Tuning a minibinder against a Streptosporangiaceae metal-binding protein

Target, the metal-binding protein: MSVVTTYAVEGMTCGGCANRVRSALTTGIPGVDVIEVDPKAGRVQLSSAAPVSEEAVQAAVEKSGYRFAGILS

Starting minibinder: GPLVNVAEQILPPEVPERLLRRFAEEAARRLRRRLGFDVEVKQVGTMFHLADEARRVDIHAHPDGEVLIEAPSERDVEAAIRIFRATWEAVRQ

Folding the sequences together gives this model.
């Protein structure tokens, strides 16, 4: 069973930034699968076997250089 | 038409915020002067954003030294890269 969670991320205005965010999440959170990074919508969707702490997601997003703006669902 | 997206290592892998800001501001000045890109500079998180929506130019400068460049042509991207490398040399002294 996997947990799917959607997060808001600000600053992803160009086509290349999705790769930075995806890489930071997969490197920073072992076992997470990045389902989607939608730069124009400012949304990131993750899948994982167990719930991932919001703080870990925030740290990974901020390491990529963008602004974590909370959990959406 | 399709936009060109390039990620380029322009600055060193760890750059303090004040120096990244100086880079972004000087890069913006040179982009305006040399290429006619009327970019605005703003900070989002730790990244500096230089953008000219009318010209479809969007640039992200990161403190790990990577600069993301989105522009309408490879020629514009290559010209911007040359500006960014010269800018870093000037800003670092």
């Amino acid at each position: 069973m996997s947990v799917v969670t959607t997060y808001a991320v600000e600053g992803m205005t160009c086509g290349g930034c999705a790769n930075r965010v995806r890489s930071a999440l997969t490197t920073g959170i072992p076992g997470v699968d990045v389902i989607e990074v939608d730069p124009k919508a400012g949304r990131v969707q993750l899948s994982s076997a167990a719930p991932v702490s919001e703080e870990a997601v925030q740290a990974a997003v901020e390491k990529s250089g963008y602004r974590f703006a909370g959990i959406l669902s | 038409g399709p936009l060109v997206n390039v990620a380029e290592q322009i600055l060193p892998p760890e750059v303090p915020e004040r120096l990244l800001r100086r880079f972004a501001e000087e890069a913006a000045r040179r982009l305006r002067r040399r290429l006619g890109f009327d970019v605005e500079v703003k900070q989002v998180g730790t990244m500096f954003h230089l953008a000219d929506e009318a010209r479809r130019v969007d640039i992200h400068a990161h403190p790990d030294g990577e600069v993301l460049i989105e522009a309408p042509s490879e020629r514009d991207v290559e010209a911007a890269i040359r500006i960014f490398r010269a800018t870093w040399e000037a800003v670092r002294q």

The site comprises the target's Gly11–Gly15 loop, the following helix bearing Gly16, Cys17 and Arg20, and the stretch from Glu62 to Arg67. The binder meets it mainly with strand residues: His49, Asp58 and His60 hydrogen-bond to target Thr13, while His62, Asp64 and Glu66 engage target Arg20. All structures and changes in binding described here are computed, not measured.

1. The bottom line on D58Q+D64N+E70R is much poorer predicted binding. In the parent (the best design so far), Asp58 bonds to target Thr13, Asp64 pairs with target Arg20, and Glu70 bonds to the backbone of target Gly15. The mutant cannot be placed reliably on the target. Losing these acids is a plausible cause, but their effects cannot be separated.

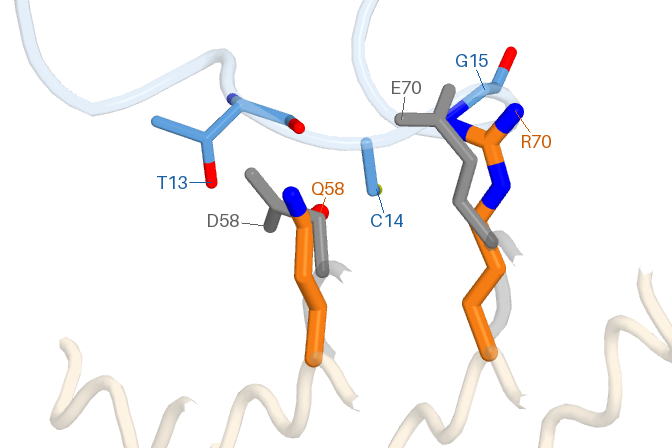
D58Q and E70R, with old side chains in gray and new in orange, beside target Thr13, Cys14 and Gly15 in blue. Here and below, any dashes link polar atoms that lie close in one sampled model; the text goes by what most predictions agree on, which may be fewer bonds.

2. For H62N+D64E+E70D, predicted affinity is far lower than the parent's. Binder His62 hydrogen-bonds to and rests against target Arg20 and Tyr66, whereas the smaller Asn62 only grazes Arg20. The swapped acids keep their contacts, but binder Asn5 loses target Gly15 and Gly16, suggesting a shifted fit.

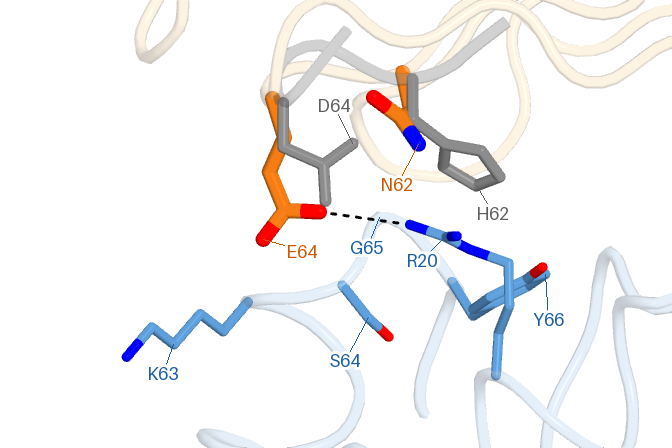
H62N and D64E near target Arg20 and Tyr66.

3. N5D+T46S versus the parent is a predicted tie. Binder Asp5 keeps the backbone hydrogen bond to target Gly15 but drops that to Gly16, while loop residue Ser46 gains a backbone bond with target Gly65. These small changes may offset each other, and neither edit is kept.

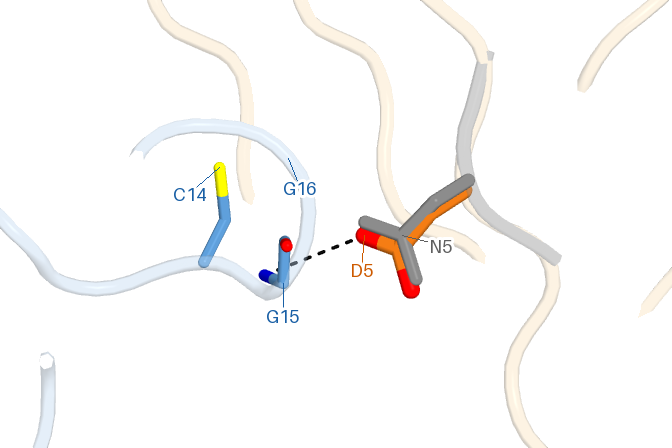
N5D beside target Cys14, Gly15 and Gly16.

4. Against the target, N5D+G45Y+E89R is predicted to make an essentially unchanged binder. Asp5 here bonds to target Gly15 and Gly16, as Asn5 does. Tyr45 reaches from a binder loop to target Glu62 and Gly65, but binder Val44 and Leu68 lose packing on target Gly11 and Arg20 respectively, perhaps cancelling the gain. Helix position 89 makes no lasting contact. The starting design remains the parent.

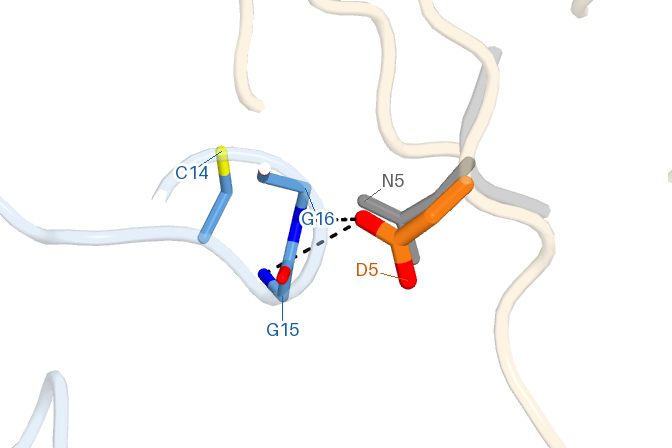
N5D with target residues Cys14 to Gly16.

5. With V44S+L68Y, predicted affinity worsens sharply. In the parent, Val44 lies against target Gly11 and Arg67, and Leu68 against target Cys14, Cys17 and Arg20. Serine offers less nonpolar surface and tyrosine may crowd the helix, but there is no dependable model of this complex to check either idea.

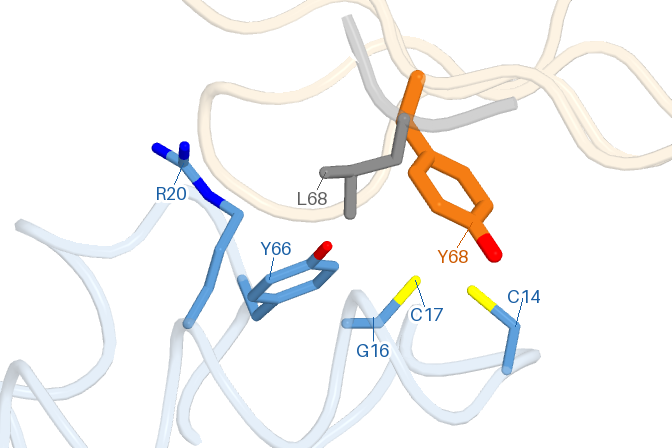
L68Y near target Cys14, Cys17 and Arg20.

6. In terms of predicted binding, G45Y+H62F is an improvement over the parent. Binder Phe62 gives up histidine's hydrogen bonds but packs on target Ser64 and Gly65 as well as Arg20 and Tyr66. Tyr45 covers target Glu62 and Gly65 to Arg67, a patch glycine hardly reaches. Broader aromatic packing seems to outweigh the lost bonds and the lost contact of binder Leu68 with Arg20. G45Y brings no net gain in mutant 4, which points to Phe62 or the combination. This mutant becomes the parent.

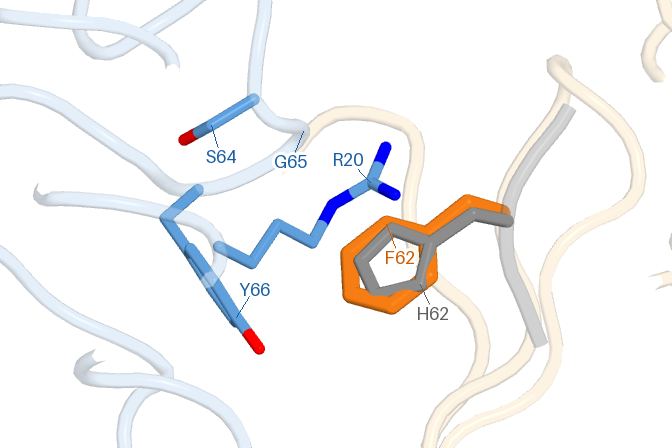
H62F with target Arg20, Ser64, Gly65 and Tyr66.

7. The bottom line on T46S+H49Q+R75E is improved predicted binding. Binder Gln49 preserves histidine's hydrogen bond to target Thr13, though positions 49 and 58 both stop packing on that residue. Ser46 only brushes the target, and helix position 75 has no steady contact before or after. The contacts do not explain the gain. All three edits pass into the new parent.

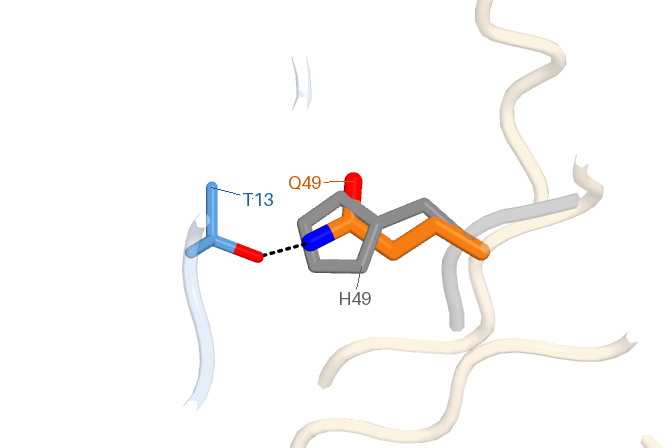
H49Q beside target Thr13.

8. For S46N+L68M+E70N, computed affinity is far lower than the parent's. The parent's Leu68 now sits against target Cys14 and Gly16, with Glu70 on Cys14 and the Gly15 backbone, while Ser46 is peripheral. No convincing bound arrangement emerges for the mutant. Flexible methionine and shorter, neutral Asn70 may fit poorly around Cys14.

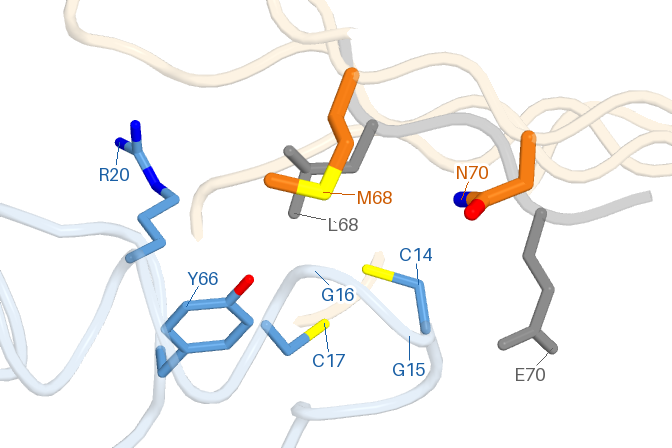
L68M and E70N near target Cys14, Gly15 and Gly16.

9. Comparing Q49D+E66D+L68Q with the parent, the predicted advantage lies heavily with the parent. The mutant's placement is uncertain. Its aspartates may be too short to maintain the bonds of Gln49 to target Thr13 and Glu66 to target Arg20, and Gln68 puts a polar amide where leucine supplies nonpolar packing.

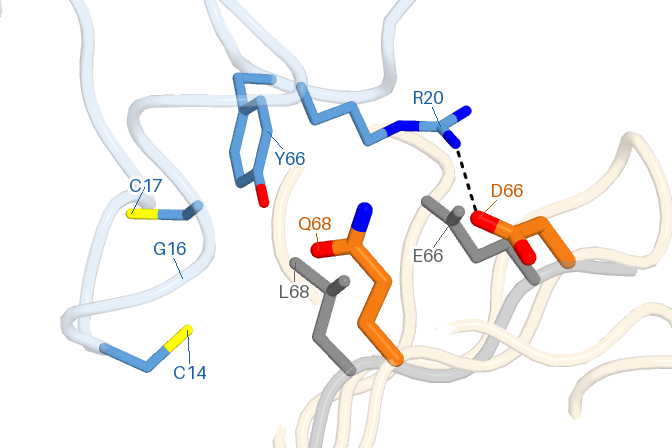
L68Q and E66D near target Cys14, Gly16 and Arg20.

10. Against the target, F62S+E66L is predicted to make a much worse binder. Ser62 hydrogen-bonds to target Arg20 but forfeits the ring's broad packing, and Leu66 touches Arg20 without being able to form a salt bridge. Binder Asn5 also loses its bond to target Gly15. Merely contacting the arginine appears to be insufficient.

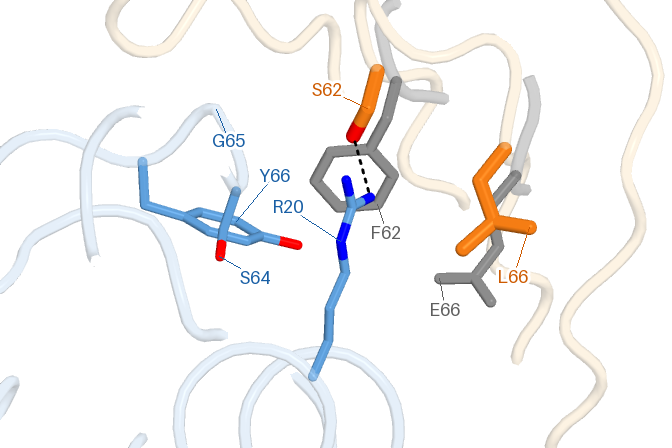
F62S and E66L with target Arg20 and Ser64 to Tyr66.

11. With F62I+E66D+E70T, expected affinity falls steeply, and the model settles on no trustworthy complex. Branched isoleucine lacks the flat face that Phe62 presents to the target. The shorter residues at binder positions 66 and 70 may also fall short of target Arg20 and Gly15.

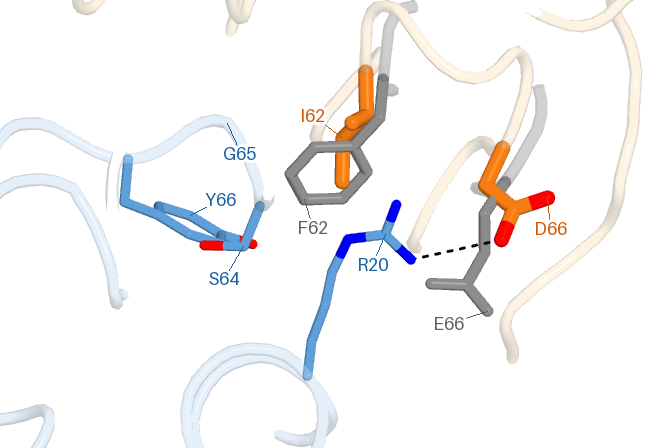
F62I and E66D beside target Arg20 and Tyr66.

12. In terms of predicted binding, N5E+M47Q+L68F is a long step backward from the parent. Binder Glu5 loses asparagine's hydrogen bonds to target Gly15 and Gly16. Gln47 still contacts target Gly65 and Tyr66 but lacks methionine's packing on Gly11. Phe68 retains leucine's partners, yet binder Val44, Tyr45 and Asp58 all lose packing, suggesting a general loosening.

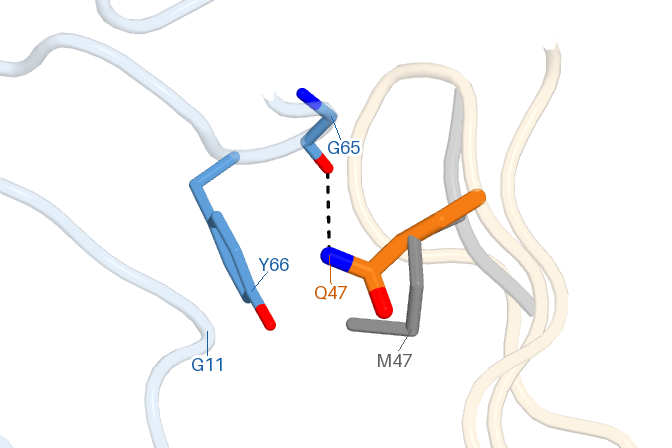
M47Q with target Gly11, Gly65 and Tyr66.

13. The bottom line on F62M+E70K is much poorer predicted binding. No reliable binding geometry is found. Methionine removes the ring beside target Arg20 and Tyr66, and lysine's side chain cannot accept a hydrogen bond from the target's Gly15 backbone. Its positive charge may also be unwelcome near the start of a helix, where acids are generally favored.

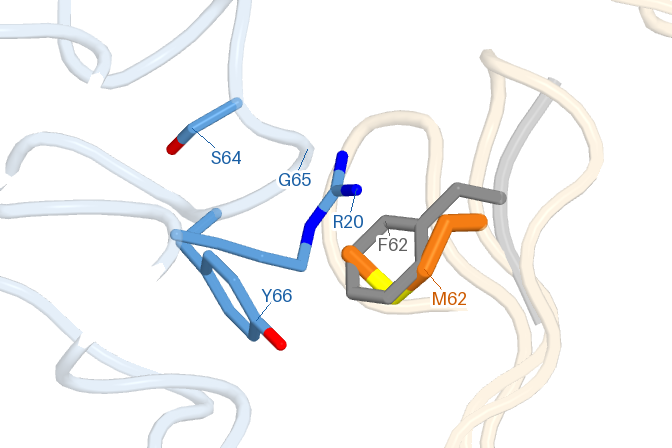
F62M near target Arg20, Gly65 and Tyr66.

14. For H60E+L68Q+E70D, predicted affinity is far below the parent's. Binder His60 normally spans the site, hydrogen-bonding to target Thr13 and Tyr66 and packing on both and on Cys14. Glutamate probably cannot reproduce that bridge, but the mutant's position is unresolved, and the other edits also alter residues facing Cys14.

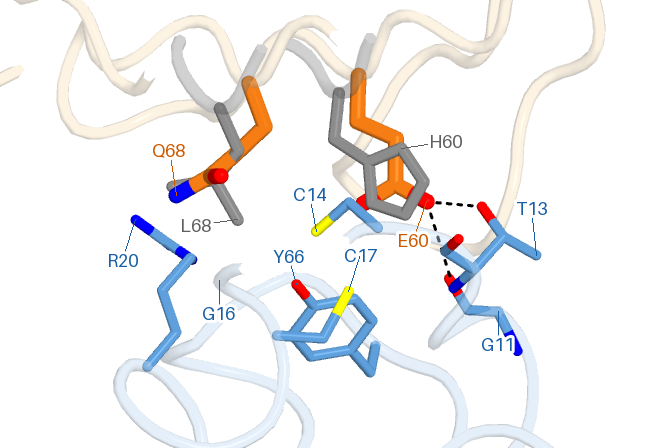
H60E and L68Q near target Thr13, Cys14 and Tyr66.

15. Comparing M47Y+F62E+E70D with the parent, the prediction strongly favors the parent. The binder's Glu62 gains a salt bridge to target Arg20 and a hydrogen bond to Tyr66, but loses packing along Ser64 to Tyr66. Tyr47 trades a backbone bond with target Gly65 for a bond to Gly11. Asp70 keeps its contacts, yet Asn5 loses its hydrogen bonds, as in mutant 2, which shares E70D. The new polar contacts apparently do not repay these losses.

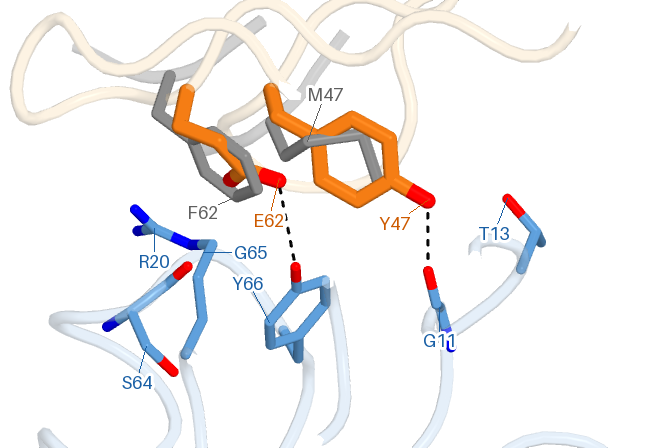
F62E and M47Y with target Gly11, Arg20 and Tyr66.

16. Against the target, N5T+D58F is predicted to make a far worse binder. Thr5 no longer holds the backbone of target Gly15 and Gly16, and Phe58 only skims target Thr13, to which aspartate hydrogen-bonds. Binder Tyr45 and Met47 also lose contacts around target Gly65, so the disturbance seems to spread across the interface.

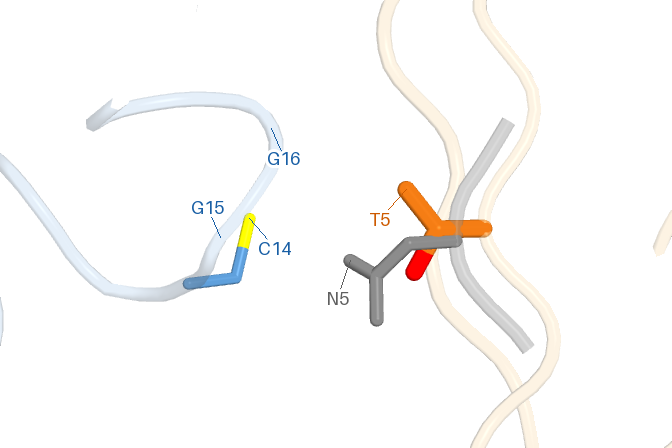
N5T beside target Cys14, Gly15 and Gly16.

The best design overall is mutant 7, which carries G45Y+T46S+H49Q+H62F+R75E and is predicted to bind far better than the start, through a confidently modelled interface.

Final sequence: GPLVNVAEQILPPEVPERLLRRFAEEAARRLRRRLGFDVEVKQVYSMFQLADEARRVDIHAFPDGEVLIEAPSEEDVEAAIRIFRATWEAVRQ

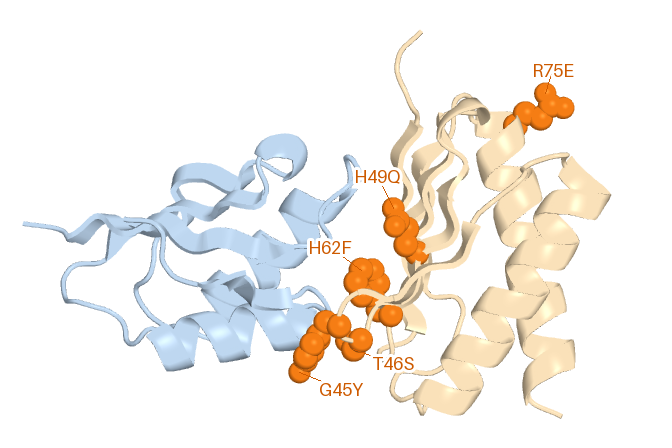
The final complex, with the target pale blue, the binder pale orange and side chains that differ from the start as orange spheres.

The predictions favor polar binder side chains along the target's Thr13–Gly16 segment: asparagine or aspartate at position 5 and Glu70 for the backbone, and Gln49, Asp58 and His60 for Thr13. They favor nonpolar and aromatic packing alongside, with binder Leu68 on target Cys14, Val44 and Met47 on target Gly11, and Tyr45 and Phe62 over target Gly65 and Tyr66. Binder Asp64 and Glu66 supply the charge that pairs with target Arg20.

The predictions disfavor removing or shortening the interface acids, placing a nonaromatic residue at position 62, and replacing Leu68. Because every mutant combines edits, these preferences are inferred from recurring patterns, most often at binder positions 62, 68 and 70.